# An antibody Fv against a phage HicA toxin

The target is a type II toxin-antitoxin HicA family toxin from Caudoviricetes: MTVARRQESDVVGAVLEAAGLEYSVHVGRKHVKVKWELGGRKFSYSCAKTPSDWRALENCRCSVRRILRAEGVSV

The starting antibody Fv: VH: EVQLLESGGGLVQPGGSLRLSCAVSGITSNIRNINWVRQAPGKGLEWIGIITTDGNTLYATWAKGRFTISRDNSKNTVYLQMNSLRAEDTAVYYCARTLGNYLPGAMVGLWGQGTLVTVSS VL: DIQMTQSPSSVSASVGDRVTITCQSSPSIYPDLLSWYQQKPGKAPKLLIYEASYLVSGVPSRFSGSGSGTDFTLTISSLQPEDFATYYCGGPASPDSPATFGGGTKVEIK

Structure prediction before any mutation:
């Protein structure tokens, strides 16, 4: 079995959707941007285009959860 | 609000065919990865297969050959074509969207209401 | 396709009890693609926990998930009347493989 590496945008999207937020994924030349709206404000999180190790993925999860908590979302 | 709605269920004779639809509404982007899951009366959940944003499909081993998933992005609709139906295919059929952008079959976050298929002579 | 063995098949419990449900996969699941669902009669399943341990928004904190590899648990720390339902685990062995659900655990009033 091949160990599949996840992309940062996969993890970010799951955190957002699990928090009840819809989002969009925008693939650029160097980065992938995940965008959402909350309380009339717009948010964007830049992700690596290539698969990341578990540490980078966990940092992304923690960062997005921190952003959501700062906006009053229980995560 | 994103919603999934299955339709096309009903009574069909053994050996028959039926096509189910899963209409996705309330979206501002693509409909993403859509799964089909069924549940026979009084029984547990059984994963059938998935179609990805890119149109790639993956099926449970038991479903290969009889069930086909397709999508029509212009209508934001996913289909389940069921052929050579048997009594044991009697179930409620759900469509369900994968949480985030994960690959097939994991973490199904949004479910439709289901549509009943009864295979009986 | 993987095997998901869920136990017990049913549990009879009182409000306030701690309930633990287990799910065992063969082969192991990586990277923690295990999820837990709640289903009430006549309703579609509802996702409770994703990636083994993360709660979906709105799920009460009395629910928790743990485990990795082959052995996973769902715990309800203090059962409430609205928690009487059937619970399922589910997931694939890898992102590229078919998913499987456990057989379910019915939590009933004692």

The site centres on a target helix bearing D10, A14, E17 and A18. Around it lie the N-terminal segment with R6, the stretch from E22 to V25, and helical R61 and R65. Numbering is sequential along each chain, and binder residues are marked heavy or light.

All structures and binding changes here were computed, not measured.

## The light chain and the target's arginines

Light Y30N, Y54R and V56F were predicted to lower affinity relative to the starting design, the current lead. The tyrosines had rested against target V3 and R61, and the mutant could not be placed reliably. An arginine near R61 may have been repelled.

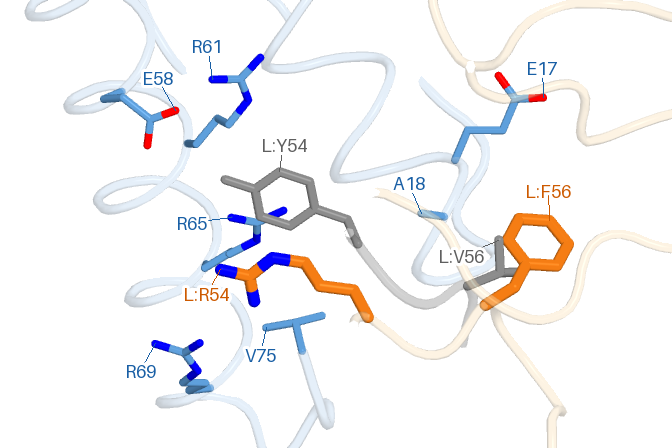
Light Y54R and V56F near target A18, R61 and R65, with old side chains gray, new ones orange and target residues blue. The close-ups each come from a single predicted structure, whose polar contacts are dashed; the description keeps to bonds found in a majority of the models.

Heavy T98S with light E51K bound far worse than the current lead in the model. Heavy T98 had only grazed target E17, but light E51 had formed salt bridges with R6 and R61. No dependable pose emerged, plausibly because lysine put positive charge beside those arginines.

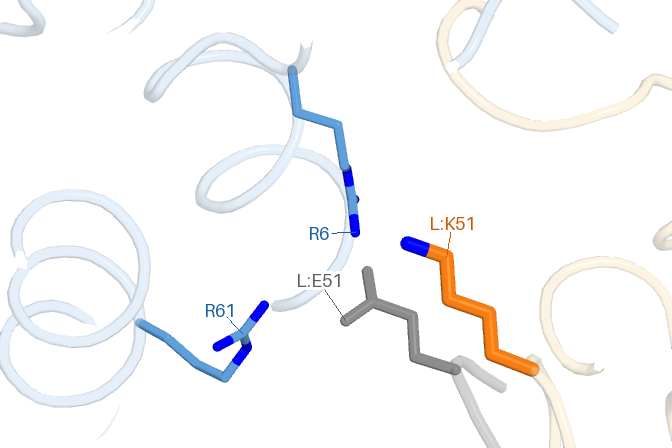
Light E51K with target R6 and R61.

## The alanine face and its borders

Heavy T98L and L99I with light Y50E ranked far lower for predicted binding. Heavy L99 and light Y50 had covered target A14 and A18, whose small methyl groups leave room for larger nonpolar partners. The new pose was uncertain, but burying a glutamate there would probably be costly.

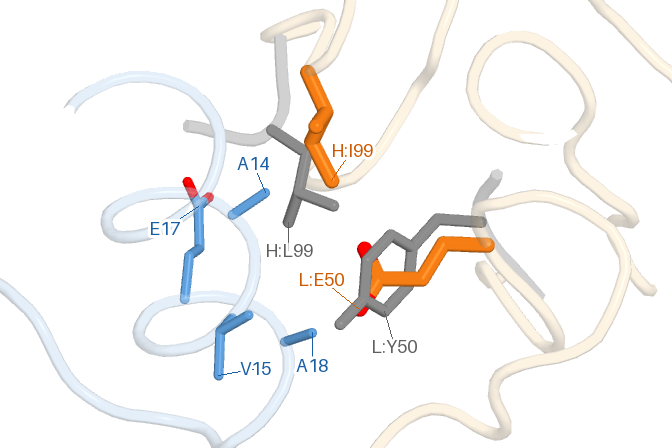
Heavy L99I and light Y50E laid onto the earlier pose, with target A14, E17 and A18.

Combining heavy N101A and light Y50N sharply reduced computed affinity and left the binding mode unresolved. Alanine could not supply heavy N101's side-chain hydrogen bond to target Y23, and asparagine offered less surface to the helix than light Y50. Either loss could have mattered.

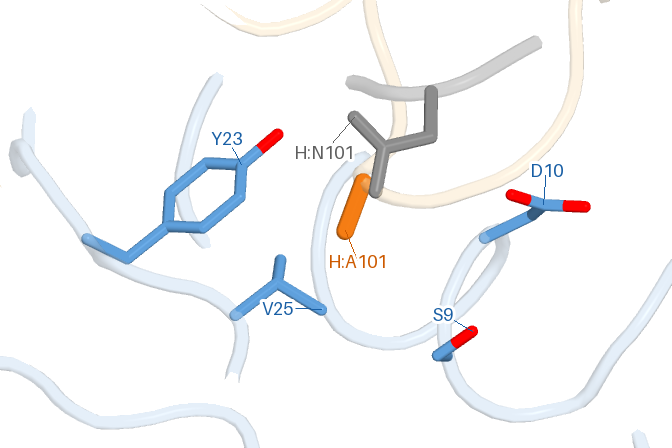
Heavy N101A near target D10 and Y23.

Predicted affinity was badly compromised by light Y50G, S57G and P95A. The original residues had leaned on target A14 and A18, A19, and A4, respectively, with light S57 also bonding backbone to backbone with A18. Trimming them all likely removed too much packing, though no trustworthy pose was available to check.

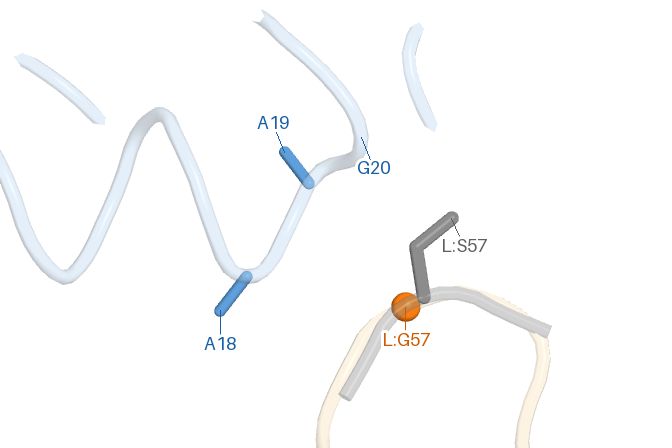
Light S57G laid onto the earlier pose, with target A18, A19 and G20.

## The heavy loops around E17 and Y23

The mutant with heavy R97H and light Y54T was predicted to be much looser than the current lead, with no convincing placement. Heavy R97 had formed salt bridges with target E17 and E22, which a shorter, mostly neutral histidine would struggle to maintain. Threonine also lacked the ring that had lain against R61.

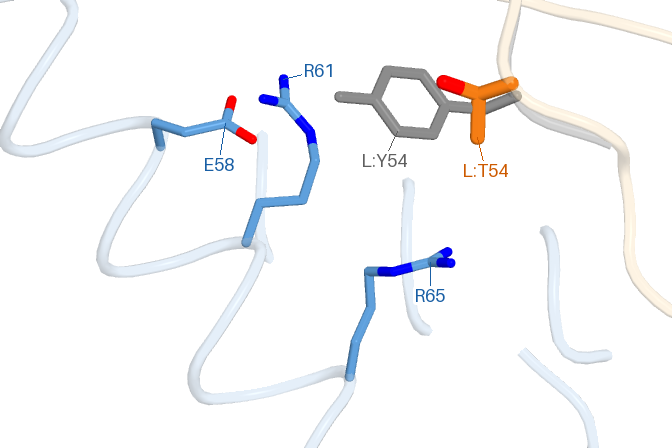
Light Y54T laid onto the earlier pose, with target E58, R61 and R65.

Heavy S29Q and L99P raised predicted affinity, and this mutant became the current lead. Where serine had brushed target Y23, the longer glutamine reached S24 and V25 and hydrogen-bonded to V25's backbone. Proline kept A14 and E17 but gave up A18.

The pose shifted too. Heavy T28 and R32 gained hydrogen bonds to the target's Y23 backbone, while heavy R32 and G100 lost their bonds to E17. Glutamine's reach is an appealing explanation, but neither mutation was tested alone.

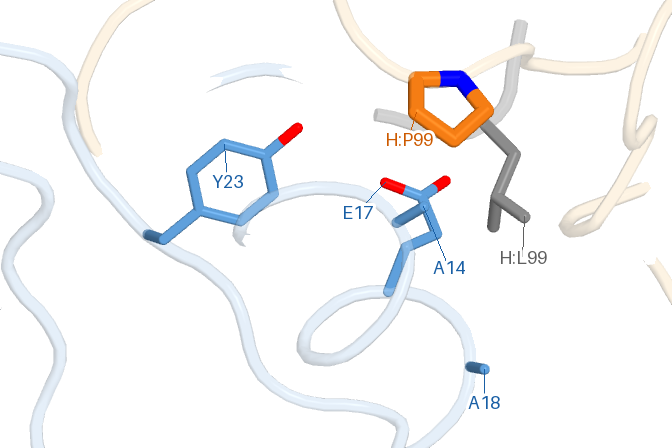
Heavy L99P with target A14, E17, A18 and Y23.

Next to the new lead, heavy N101H with light L33V and E51P was predicted to bind far worse. The first two positions had been marginal contacts, while light E51 had paired with target R6 and R61. The pose was unreliable, but proline removed that charge and may have distorted the loop.

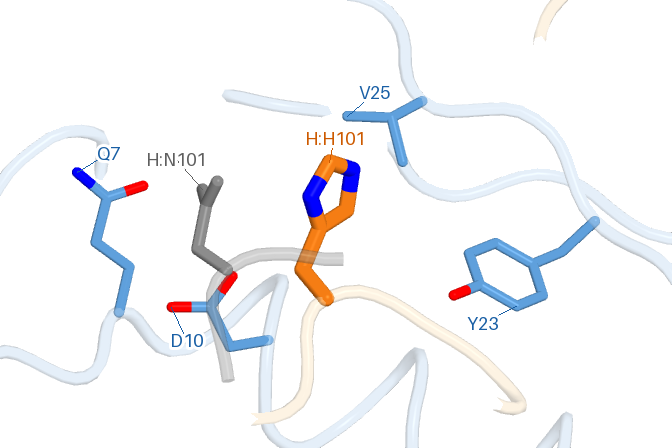
Heavy N101H laid onto the earlier pose, near target D10 and Y23.

Heavy T28D and R97I ranked far below the current lead for computed binding and produced no credible pose. Heavy T28 had sat against target E22, and heavy R97 had countered E17 and E22. Adding an acid while removing a base probably suited this negative patch poorly.

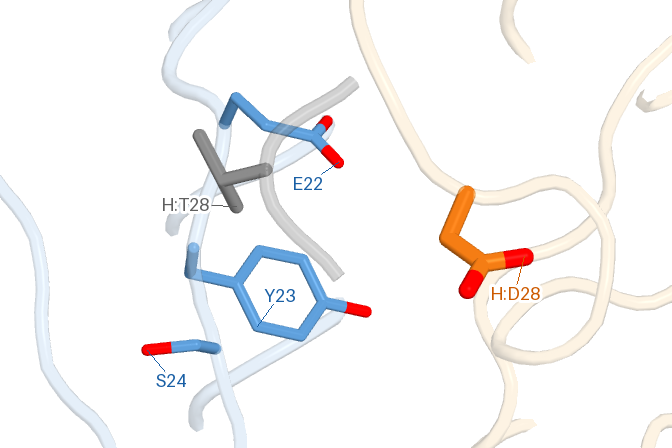
Heavy T28D laid onto the earlier pose, with target E22, Y23 and S24.

## The rim of the interface

Heavy Q29W with light S57L left predicted affinity about unchanged, so the lead stayed. Tryptophan still lay against target S24 and V25 but lost the hydrogen bond. Leucine kept the backbone bond to A18 and traded a hydrogen bond to S74 for packing against V73 and S74. Heavy R32 regained E17 while heavy T28 let go, so gains and losses may have cancelled.

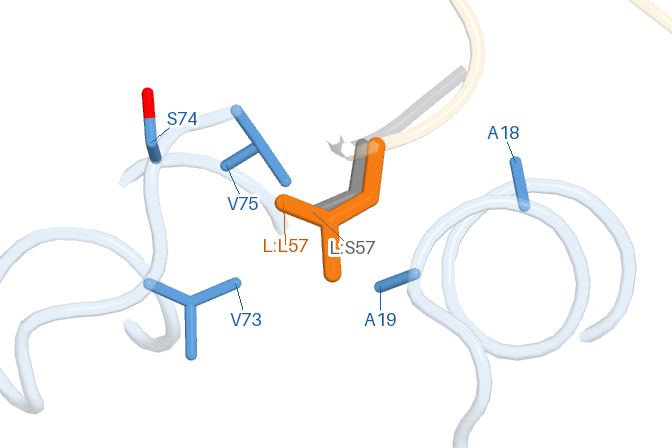
Light S57L with target A18, A19, V73 and S74.

Modelled affinity fell with heavy T28S and light L33F. Serine retained neither threonine's contact with target E22 nor its hydrogen bond to Y23's backbone, and phenylalanine found no lasting partner where leucine had skimmed R6. Heavy Q29 also slipped off V25, suggesting that this edge had loosened.

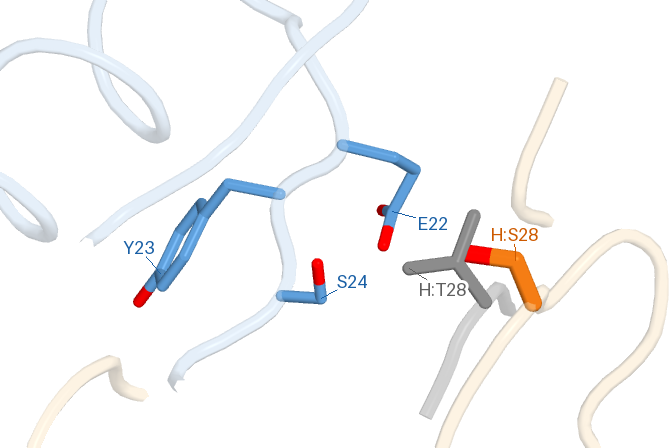
Heavy T28S with target E22, Y23 and S24.

Heavy G26A with light P31R and V56F was likely a far looser binder, and the model could not settle on a pose. The original residues had been at the fringes of target E22 and R6 and against A18, respectively. Charge repulsion near R6 or crowding at A18 could explain it.

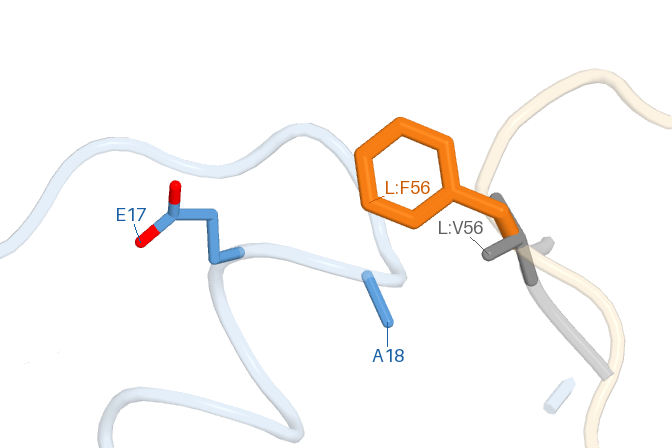
Light V56F with target E17 and A18.

## CDR-H3 and its neighbours

Heavy R97Q and L103F lowered predicted affinity steeply, leaving the pose in doubt. Heavy L103 had held no persistent target contact, whereas neutral glutamine could not reproduce heavy R97's salt bridges to E17 and E22. As with histidine and isoleucine, lost charge was a plausible cause.

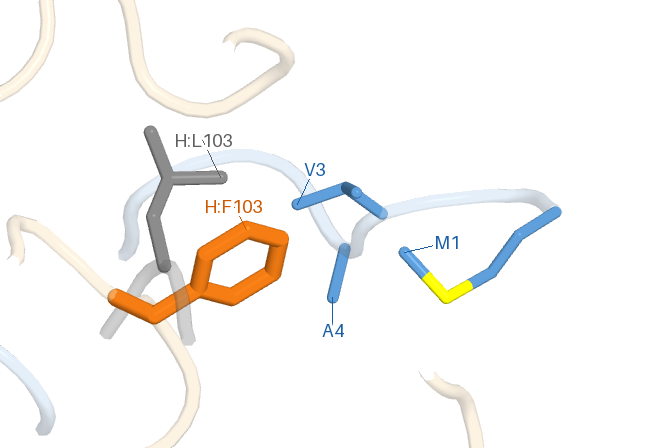
Heavy L103F near target M1, V3 and A4.

Heavy L103G with light Y50L and Y54F bound far worse in the prediction, again without a reliable pose. Light Y50 had covered target A18, and light Y54 had hydrogen-bonded to E58 while lying against R61. Both replacements lacked hydroxyls, and glycine may have made CDR-H3 too flexible.

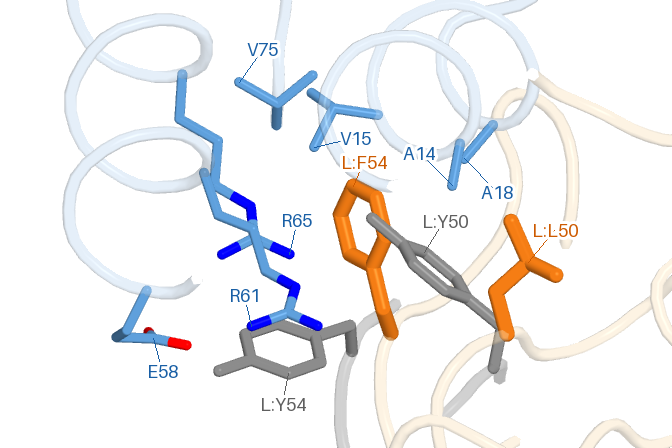
Light Y54F and Y50L with target A18, E58, R61 and R65.

Heavy T28L and R32K with light Y50R ranked far lower for predicted binding and could not be positioned with confidence. Heavy T28 and R32 had both hydrogen-bonded to target Y23. Leucine's side chain cannot do that, lysine offers less than arginine's broad polar tip, and arginine at light 50 probably suited nonpolar A18 poorly.

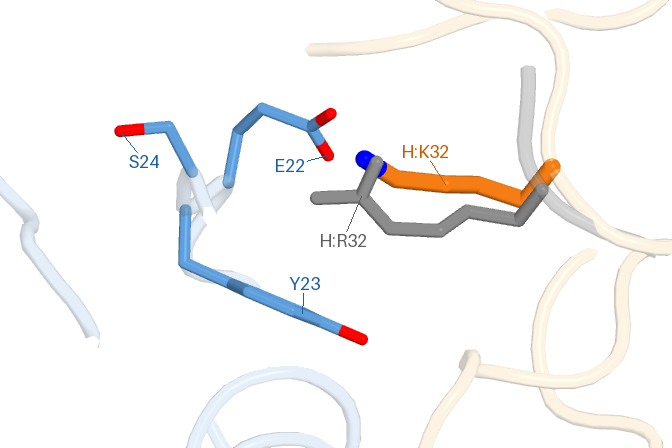
Heavy R32K laid onto the earlier pose, with target E22, Y23 and S24.

Heavy N30S, P99L and Y102D boosted predicted affinity and were carried forward as the current lead. Aspartate kept tyrosine's contact with target D10 and added a salt bridge to R6. The restored leucine reached A18 again, while serine lost a faint contact with E22.

In the shifted pose, heavy R32 and G100 recovered their bonds to target E17 and heavy L58 met V3, while heavy V2 and T28 left E22. Better charge matching and helix coverage probably helped, though their shares could not be separated.

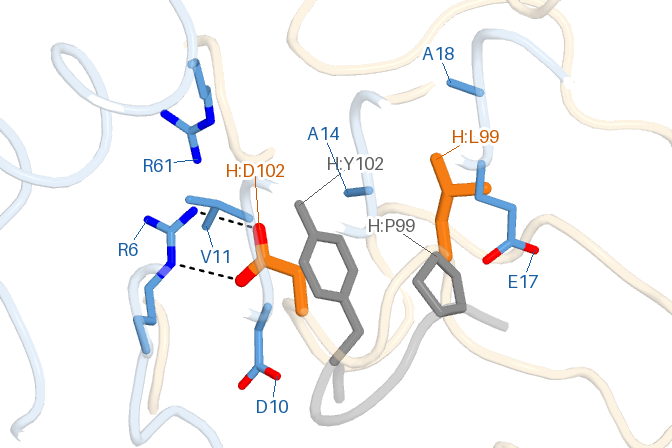
Heavy P99L and Y102D with target R6, D10, A14, E17 and A18.

Predicted affinity was severely compromised by heavy L103Y and V108L, and the lead was kept. Tyrosine lay against target R6 as leucine had, and heavy 108 stayed off the target. Light E51 gained a salt bridge to R6, but light D32 lost its bridge to R61, and both lost packing there. These changes only partly explained so large a drop.

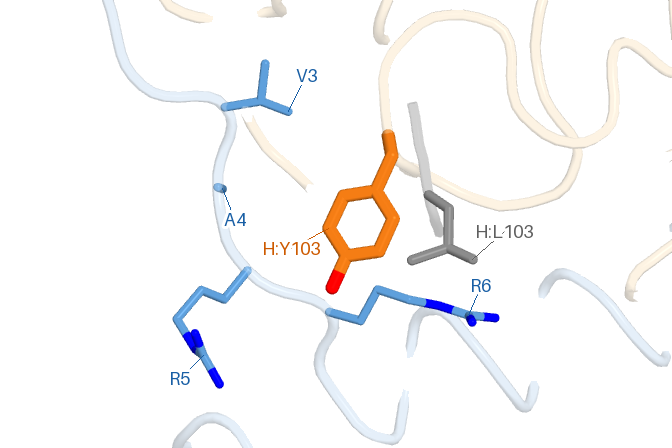
Heavy L103Y with target V3, A4, R5 and R6.

## What this target wants

The best design carried heavy S29Q, N30S and Y102D, with heavy L99 restored. Its predicted binding was far better than the start's, with moderate confidence in the interface.

Its sequence: VH: EVQLLESGGGLVQPGGSLRLSCAVSGITQSIRNINWVRQAPGKGLEWIGIITTDGNTLYATWAKGRFTISRDNSKNTVYLQMNSLRAEDTAVYYCARTLGNDLPGAMVGLWGQGTLVTVSS VL: DIQMTQSPSSVSASVGDRVTITCQSSPSIYPDLLSWYQQKPGKAPKLLIYEASYLVSGVPSRFSGSGSGTDFTLTISSLQPEDFATYYCGGPASPDSPATFGGGTKVEIK

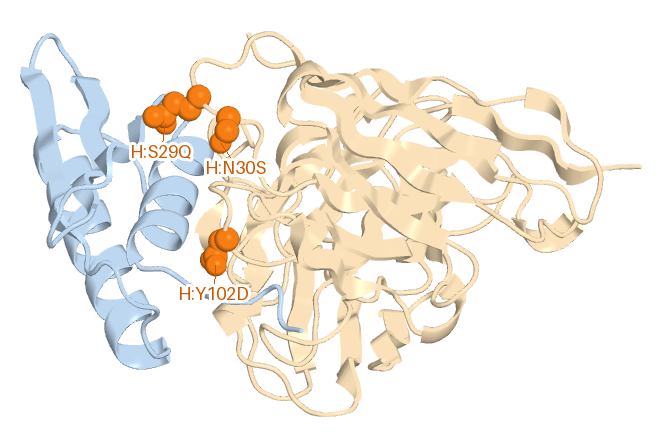
The final complex, with the target pale blue, the binder pale orange and side chains that differ from the start as orange spheres.

The predictions favor matching each charged patch. Heavy R32 and R97 supply positive charge for target E17, supported by heavy G100's backbone. Heavy D102 and light D32 and E51 supply acids for the cluster of R6, R61 and R65.

Between those patches, they favor nonpolar cover for target A14 and A18 from heavy L99 and light Y50, with light Y54's ring against R65. At the edges, heavy Q29 hydrogen-bonds to V25's backbone and light S57 to A18's, although a mutant with bulkier residues at both held level.

The predictions discourage replacing heavy R97, light Y50, E51 or Y54, adding positive charge near the target's arginines, or enlarging heavy L103. Since every mutant combined mutations, these are patterns across the mutants, and no single substitution was shown to be responsible.